Engineer: The target comes from an Escherichia coli methyl-accepting chemotaxis protein: GSEVVSQVMSKMQAITDSSRRIADIISVMDGIAFQTNILALNAAVEAARAGEQGRGFAVVAGEVRALAQRSAQAAREIKTLIGQSVDNVDAGSRLVGEAGETMTEIVSQVKRVA

The starting binder is a 70-residue minibinder: DPELEEILRKAESALETFIIDAEKIIKALKKLLKKSNFGKDYIKKLIKRFEELIALAKEAYDEIKELKEE

Where do they meet?

Analyst: The binder's two helices and connecting loop lie along a largely hydrophobic stretch of the target's helices, from I15 and I22 past M29 and L67 to F57. Every structure and binding effect here is computed, not measured.

Engineer: Does a candidate with F18Y and A60L outperform the starting baseline?

Analyst: No, it is predicted to underperform. On helix 1, Y18 keeps phenylalanine's contacts with target L67 and S71. On helix 2, L60 reaches beyond target I25 to I22 and I26, but binder L15 and A57 lose target M29. The added bulk may hold the helices apart.

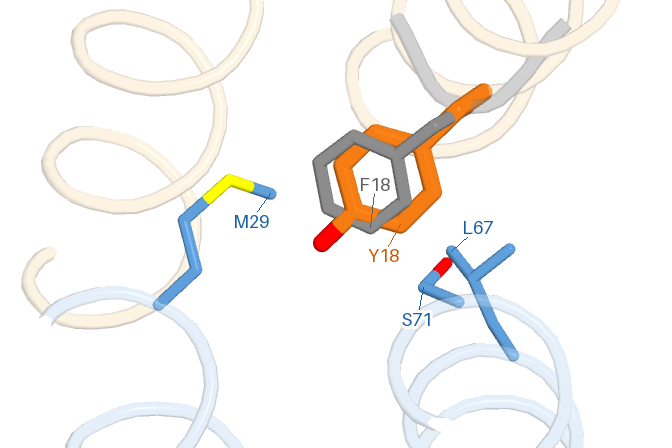
F18Y near target M29, L67 and S71, with the old side chain gray, the new one orange and target residues blue. The close-ups each come from a single predicted structure, whose polar contacts are dashed; the text follows the consensus of the predictions, so the two can differ.

Engineer: Does F18Y with Y42K hold the target more tightly?

Analyst: Seemingly not; its modelled grip loosens. Y18 trades target L67 for M29. On helix 2, K42 forms a salt bridge with target E46 but gives up tyrosine's contacts with L39, N42 and F57. The charge pair may not repay the lost ring.

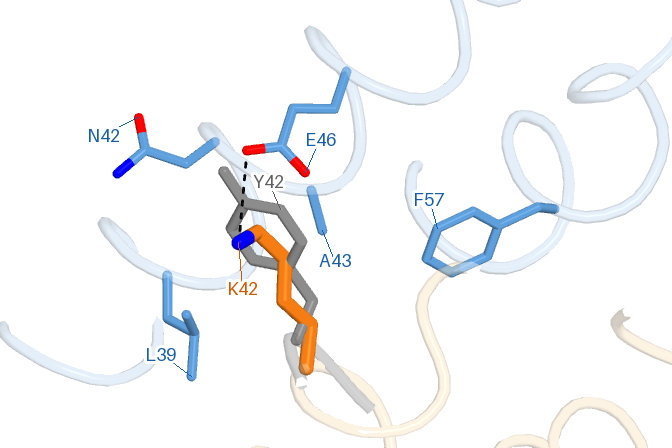
Y42K beside target L39, N42, A43, E46 and F57.

Engineer: Would L4K with R49D disrupt binding?

Analyst: Yes, severely, with no reliable complex predicted. Binder L4 only grazes the target in the baseline, while R49 on helix 2 rests against target T36. A short, oppositely charged aspartate may fill that space poorly, though either replacement could be responsible.

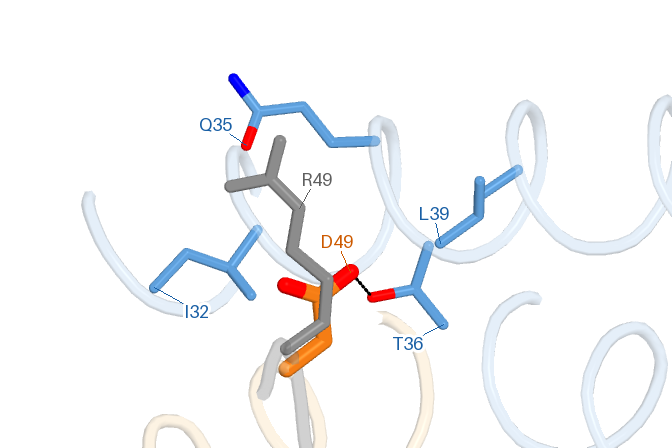
R49D beside target I32, Q35, T36 and L39.

Engineer: Is it correct that A60I with E70F beats the baseline?

Analyst: No, it falls short in the prediction. Terminal F70 settles against target A14, and I60 adds target I22 and I26. As with leucine at 60, binder L15 and A57 lose target M29, again suggesting crowding.

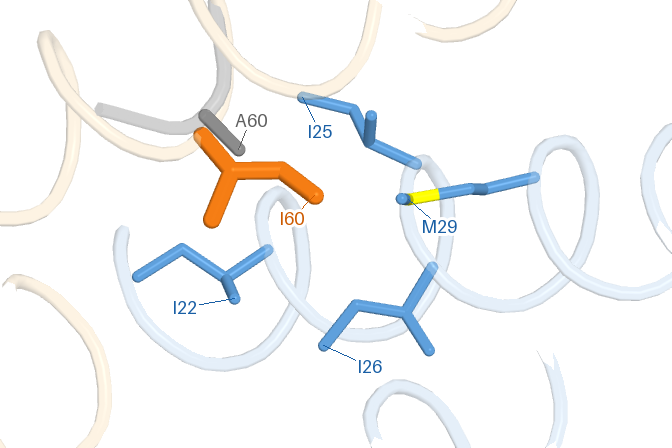
A60I among target I22, I25, I26 and M29.

Engineer: Does L4A with E63L tighten the hold?

Analyst: Apparently not; the computed hold weakens. Binder position 4 stays marginal. On helix 2, L63 still touches target I22 but cannot make glutamate's hydrogen bond to S18 or salt bridge with R21, a plausible cost.

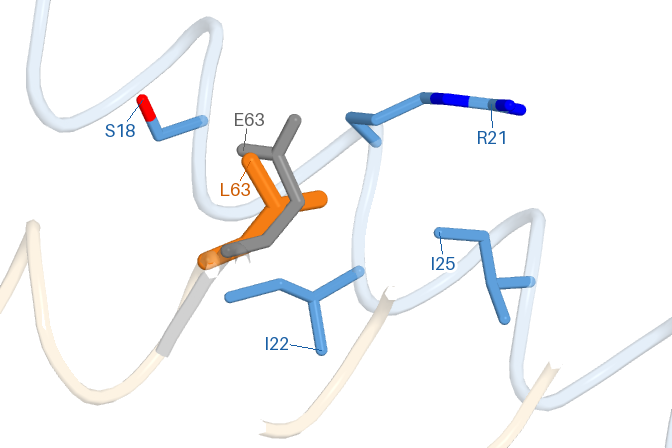
E63L near target S18, R21, I22 and I25.

Engineer: Would A22L disturb binding?

Analyst: Yes, badly; the prediction finds no dependable arrangement. Binder A22, on helix 1, only brushes target L67. Leucine may lack room there, so slight contact need not mean empty space.

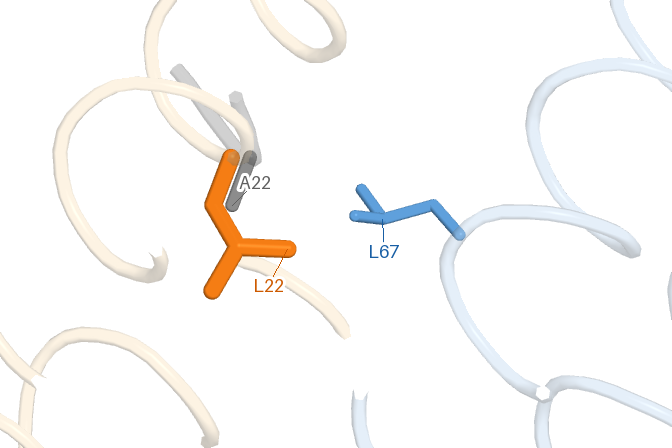
A22L next to target L67.

Engineer: Does Y42G with L46S outperform the baseline?

Analyst: No, it is predicted to do far worse, without a convincing bound structure. In the baseline, Y42 covers target L39, A43 and F57, and L46 meets L39, A40 and V64. Glycine and serine remove that hydrophobic bulk and may also destabilize helix 2.

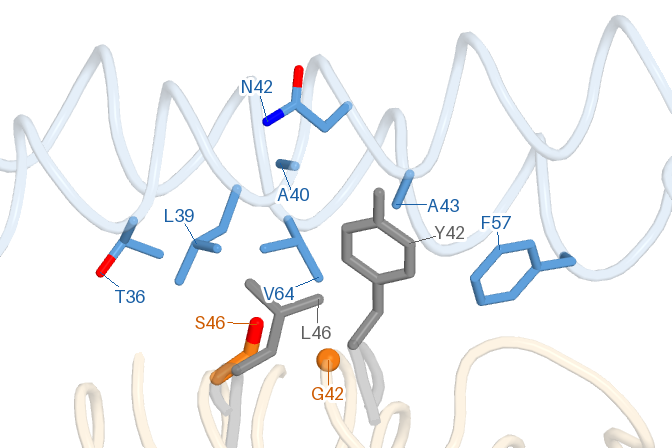
Y42G and L46S facing target L39, A40, A43, F57 and V64.

Engineer: Does F18M with F38R grip more firmly?

Analyst: Seemingly not; the modelled grip loosens drastically and the placement becomes uncertain. Binder F18 lies against target L67 and S71, and loop residue F38 against A50, G54 and F57. Flexible side chains may substitute poorly for these rings, but the two effects cannot be separated.

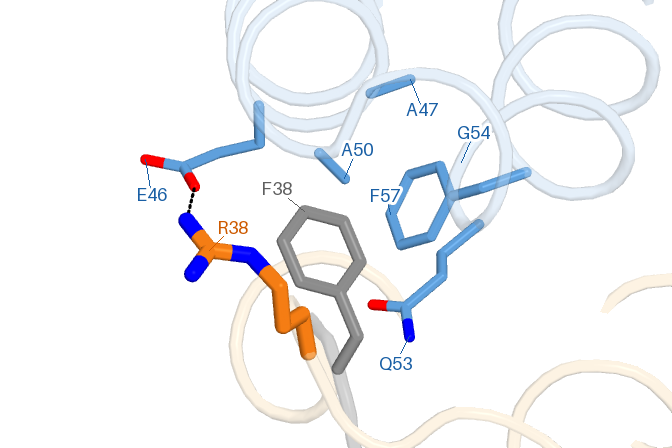
F38R near target E46, A50, G54 and F57.

Engineer: Would K45F disrupt binding?

Analyst: Yes, heavily, leaving no trustworthy predicted complex. Binder K45, on helix 2, leans on target L39, which might seem to suit phenylalanine. The contacts don't explain this result.

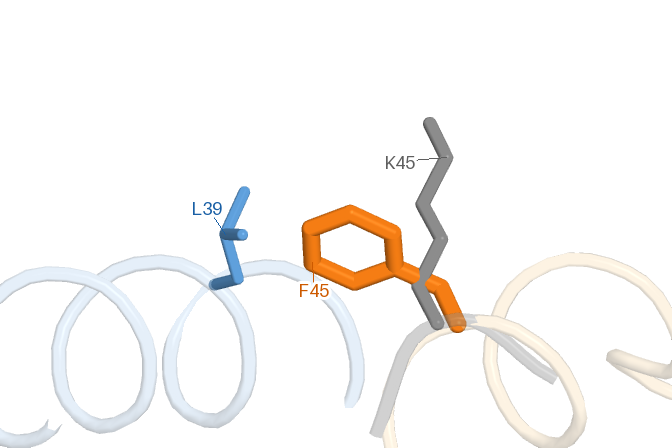
K45F beside target L39.

Engineer: Is it fair to say A28K with L67M outperforms the baseline?

Analyst: Yes, it is predicted to. On helix 1, K28 forms a salt bridge with target E63, where alanine makes no lasting contact. On helix 2, M67 keeps leucine's contacts with target I15 and S18. The bridge is a plausible, unisolated cause. Both replacements enter the baseline.

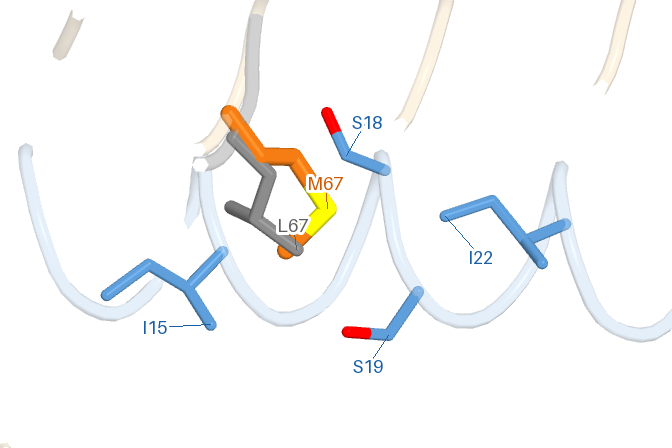
L67M near target I15, S18, S19 and I22.

Engineer: Does L29F hold on more tightly?

Analyst: Seemingly yes, in the model. Leucine at this helix 1 position touches only target V60, while phenylalanine also reaches F57 and V64, probably filling that hydrophobic patch better. Contacts shift elsewhere too, with binder I7 gaining target I22 and I82. F29 is carried forward.

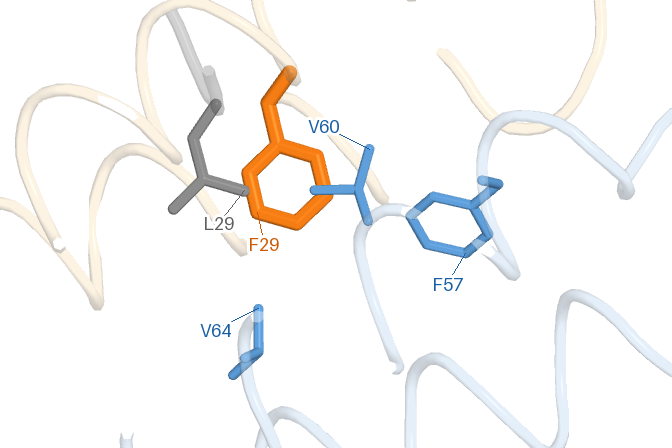
L29F against target F57, V60 and V64.

Engineer: Would F38N with L56F disrupt binding?

Analyst: Yes, predicted binding drops sharply. On helix 2, F56 keeps leucine's contact with target I32. But N38 merely skims target Q53, abandoning E46, A50, G54 and F57, and binder Y42 loses a hydrogen bond to the target backbone. The missing loop ring is the likelier cause.

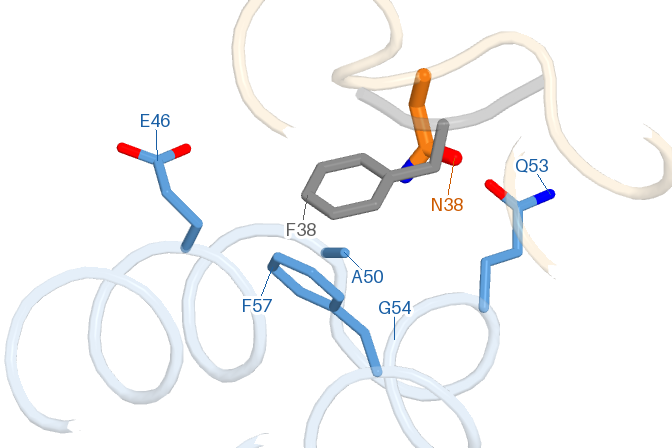
F38N near target E46, A50, Q53, G54 and F57.

Engineer: Does F18Y with L53E outdo the baseline?

Analyst: Yes, it is predicted to bind better. Y18 retains target I32 and L67 and adds a hydrogen bond to T36. On helix 2, E53 lets go of target I32 and T36, staying with polar Q35. F18 now sits differently than at the start, which, along with the different accompanying replacement, may explain why tyrosine's earlier candidates fare worse. Both replacements join the baseline.

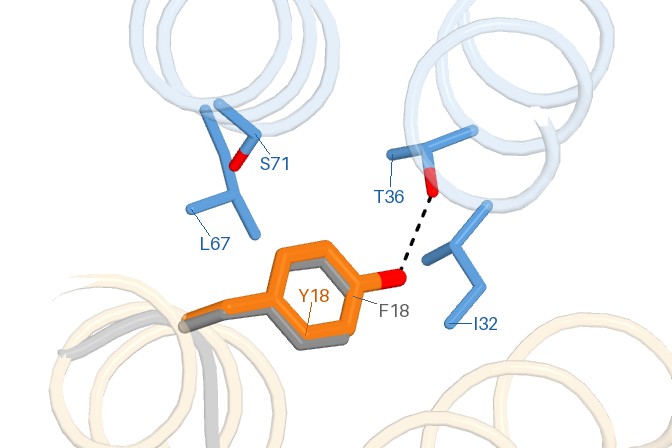
F18Y among target I32, T36, L67 and S71.

Engineer: Does L8F with I43V strengthen the grip?

Analyst: Seemingly not; the computed grip stays similar. F8 on helix 1 still meets target I22, and V43 on helix 2 still meets target F57. These hydrophobic swaps appear tolerated together, but the baseline stands.

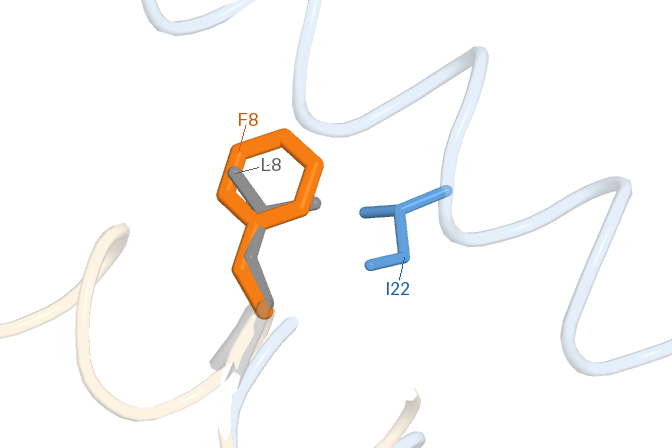
L8F beside target I22.

Engineer: Would L32W disrupt binding?

Analyst: No, predicted binding looks undisturbed. Late in helix 1, W32 keeps target G56 and F57 and exchanges V60 for Q53. The larger ring seems to move contact without improving it, so leucine stays.

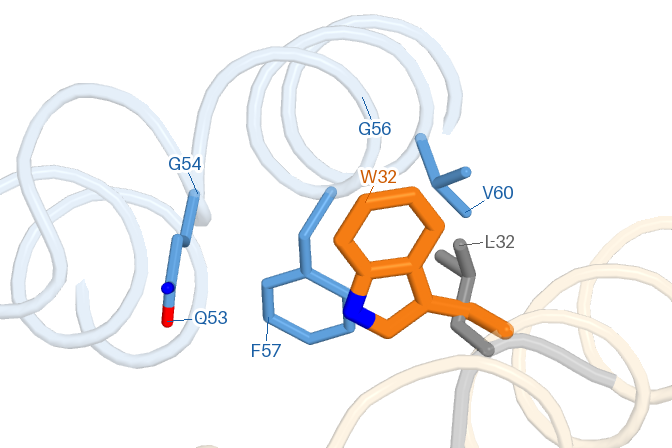
W32 of the L32W replacement near target Q53, G56, F57 and V60.

Engineer: Does Y18R outperform the baseline?

Analyst: No, it is predicted to be far worse, with no credible docking. Binder Y18 nestles against target I32 and L67 and hydrogen-bonds to T36. Arginine probably brings an unpaired charge into these mostly nonpolar surroundings.

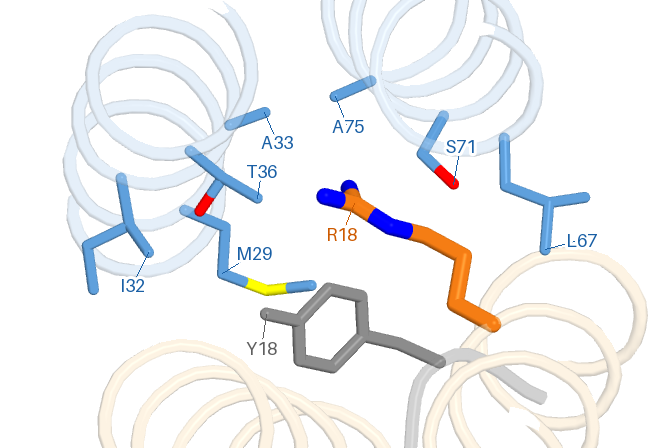
Y18R among target M29, I32, T36 and L67.

Engineer: Which design is best overall?

Analyst: The one carrying F18Y, A28K, L29F, L53E and L67M. Its predicted interface is confident, and its computed binding far surpasses the start.

Its sequence is: DPELEEILRKAESALETYIIDAEKIIKKFKKLLKKSNFGKDYIKKLIKRFEEEIALAKEAYDEIKEMKEE

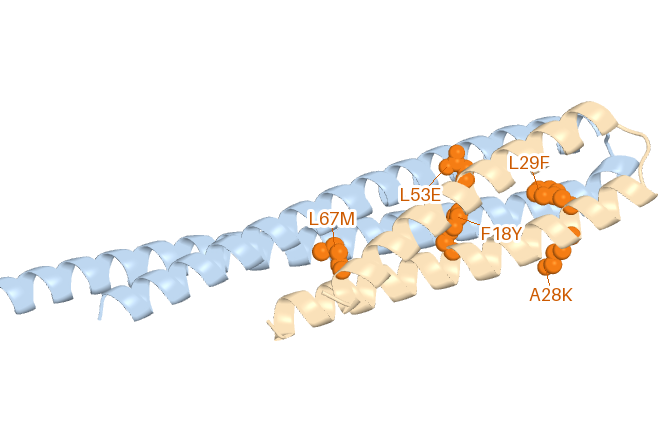
The final complex, with the target pale blue, the binder pale orange and side chains that differ from the start as orange spheres.

Engineer: What does this target want from a binder?

Analyst: The predictions favor hydrophobic coverage around target F57, V60 and V64, supplied by binder F29, L32, F38 and L46. Binder I25 and F50 cover target V64 and L67, and binder L4, I7 and L8 meet target I22. They favor aromatic rings at binder 18, 29, 38 and 42, with polar groups where partners are available: binder Y18 with target T36, and binder K28 with target E63.

They disfavor arginine at binder 18, leucine at 22 and phenylalanine at 45. Paired replacements also argue, less directly, against enlarging binder A60, stripping side chains from 42 and 46, reversing the charge at 49, or putting leucine at 63. Extra bulk appears to pay only where there is room and a hydrophobic surface to receive it.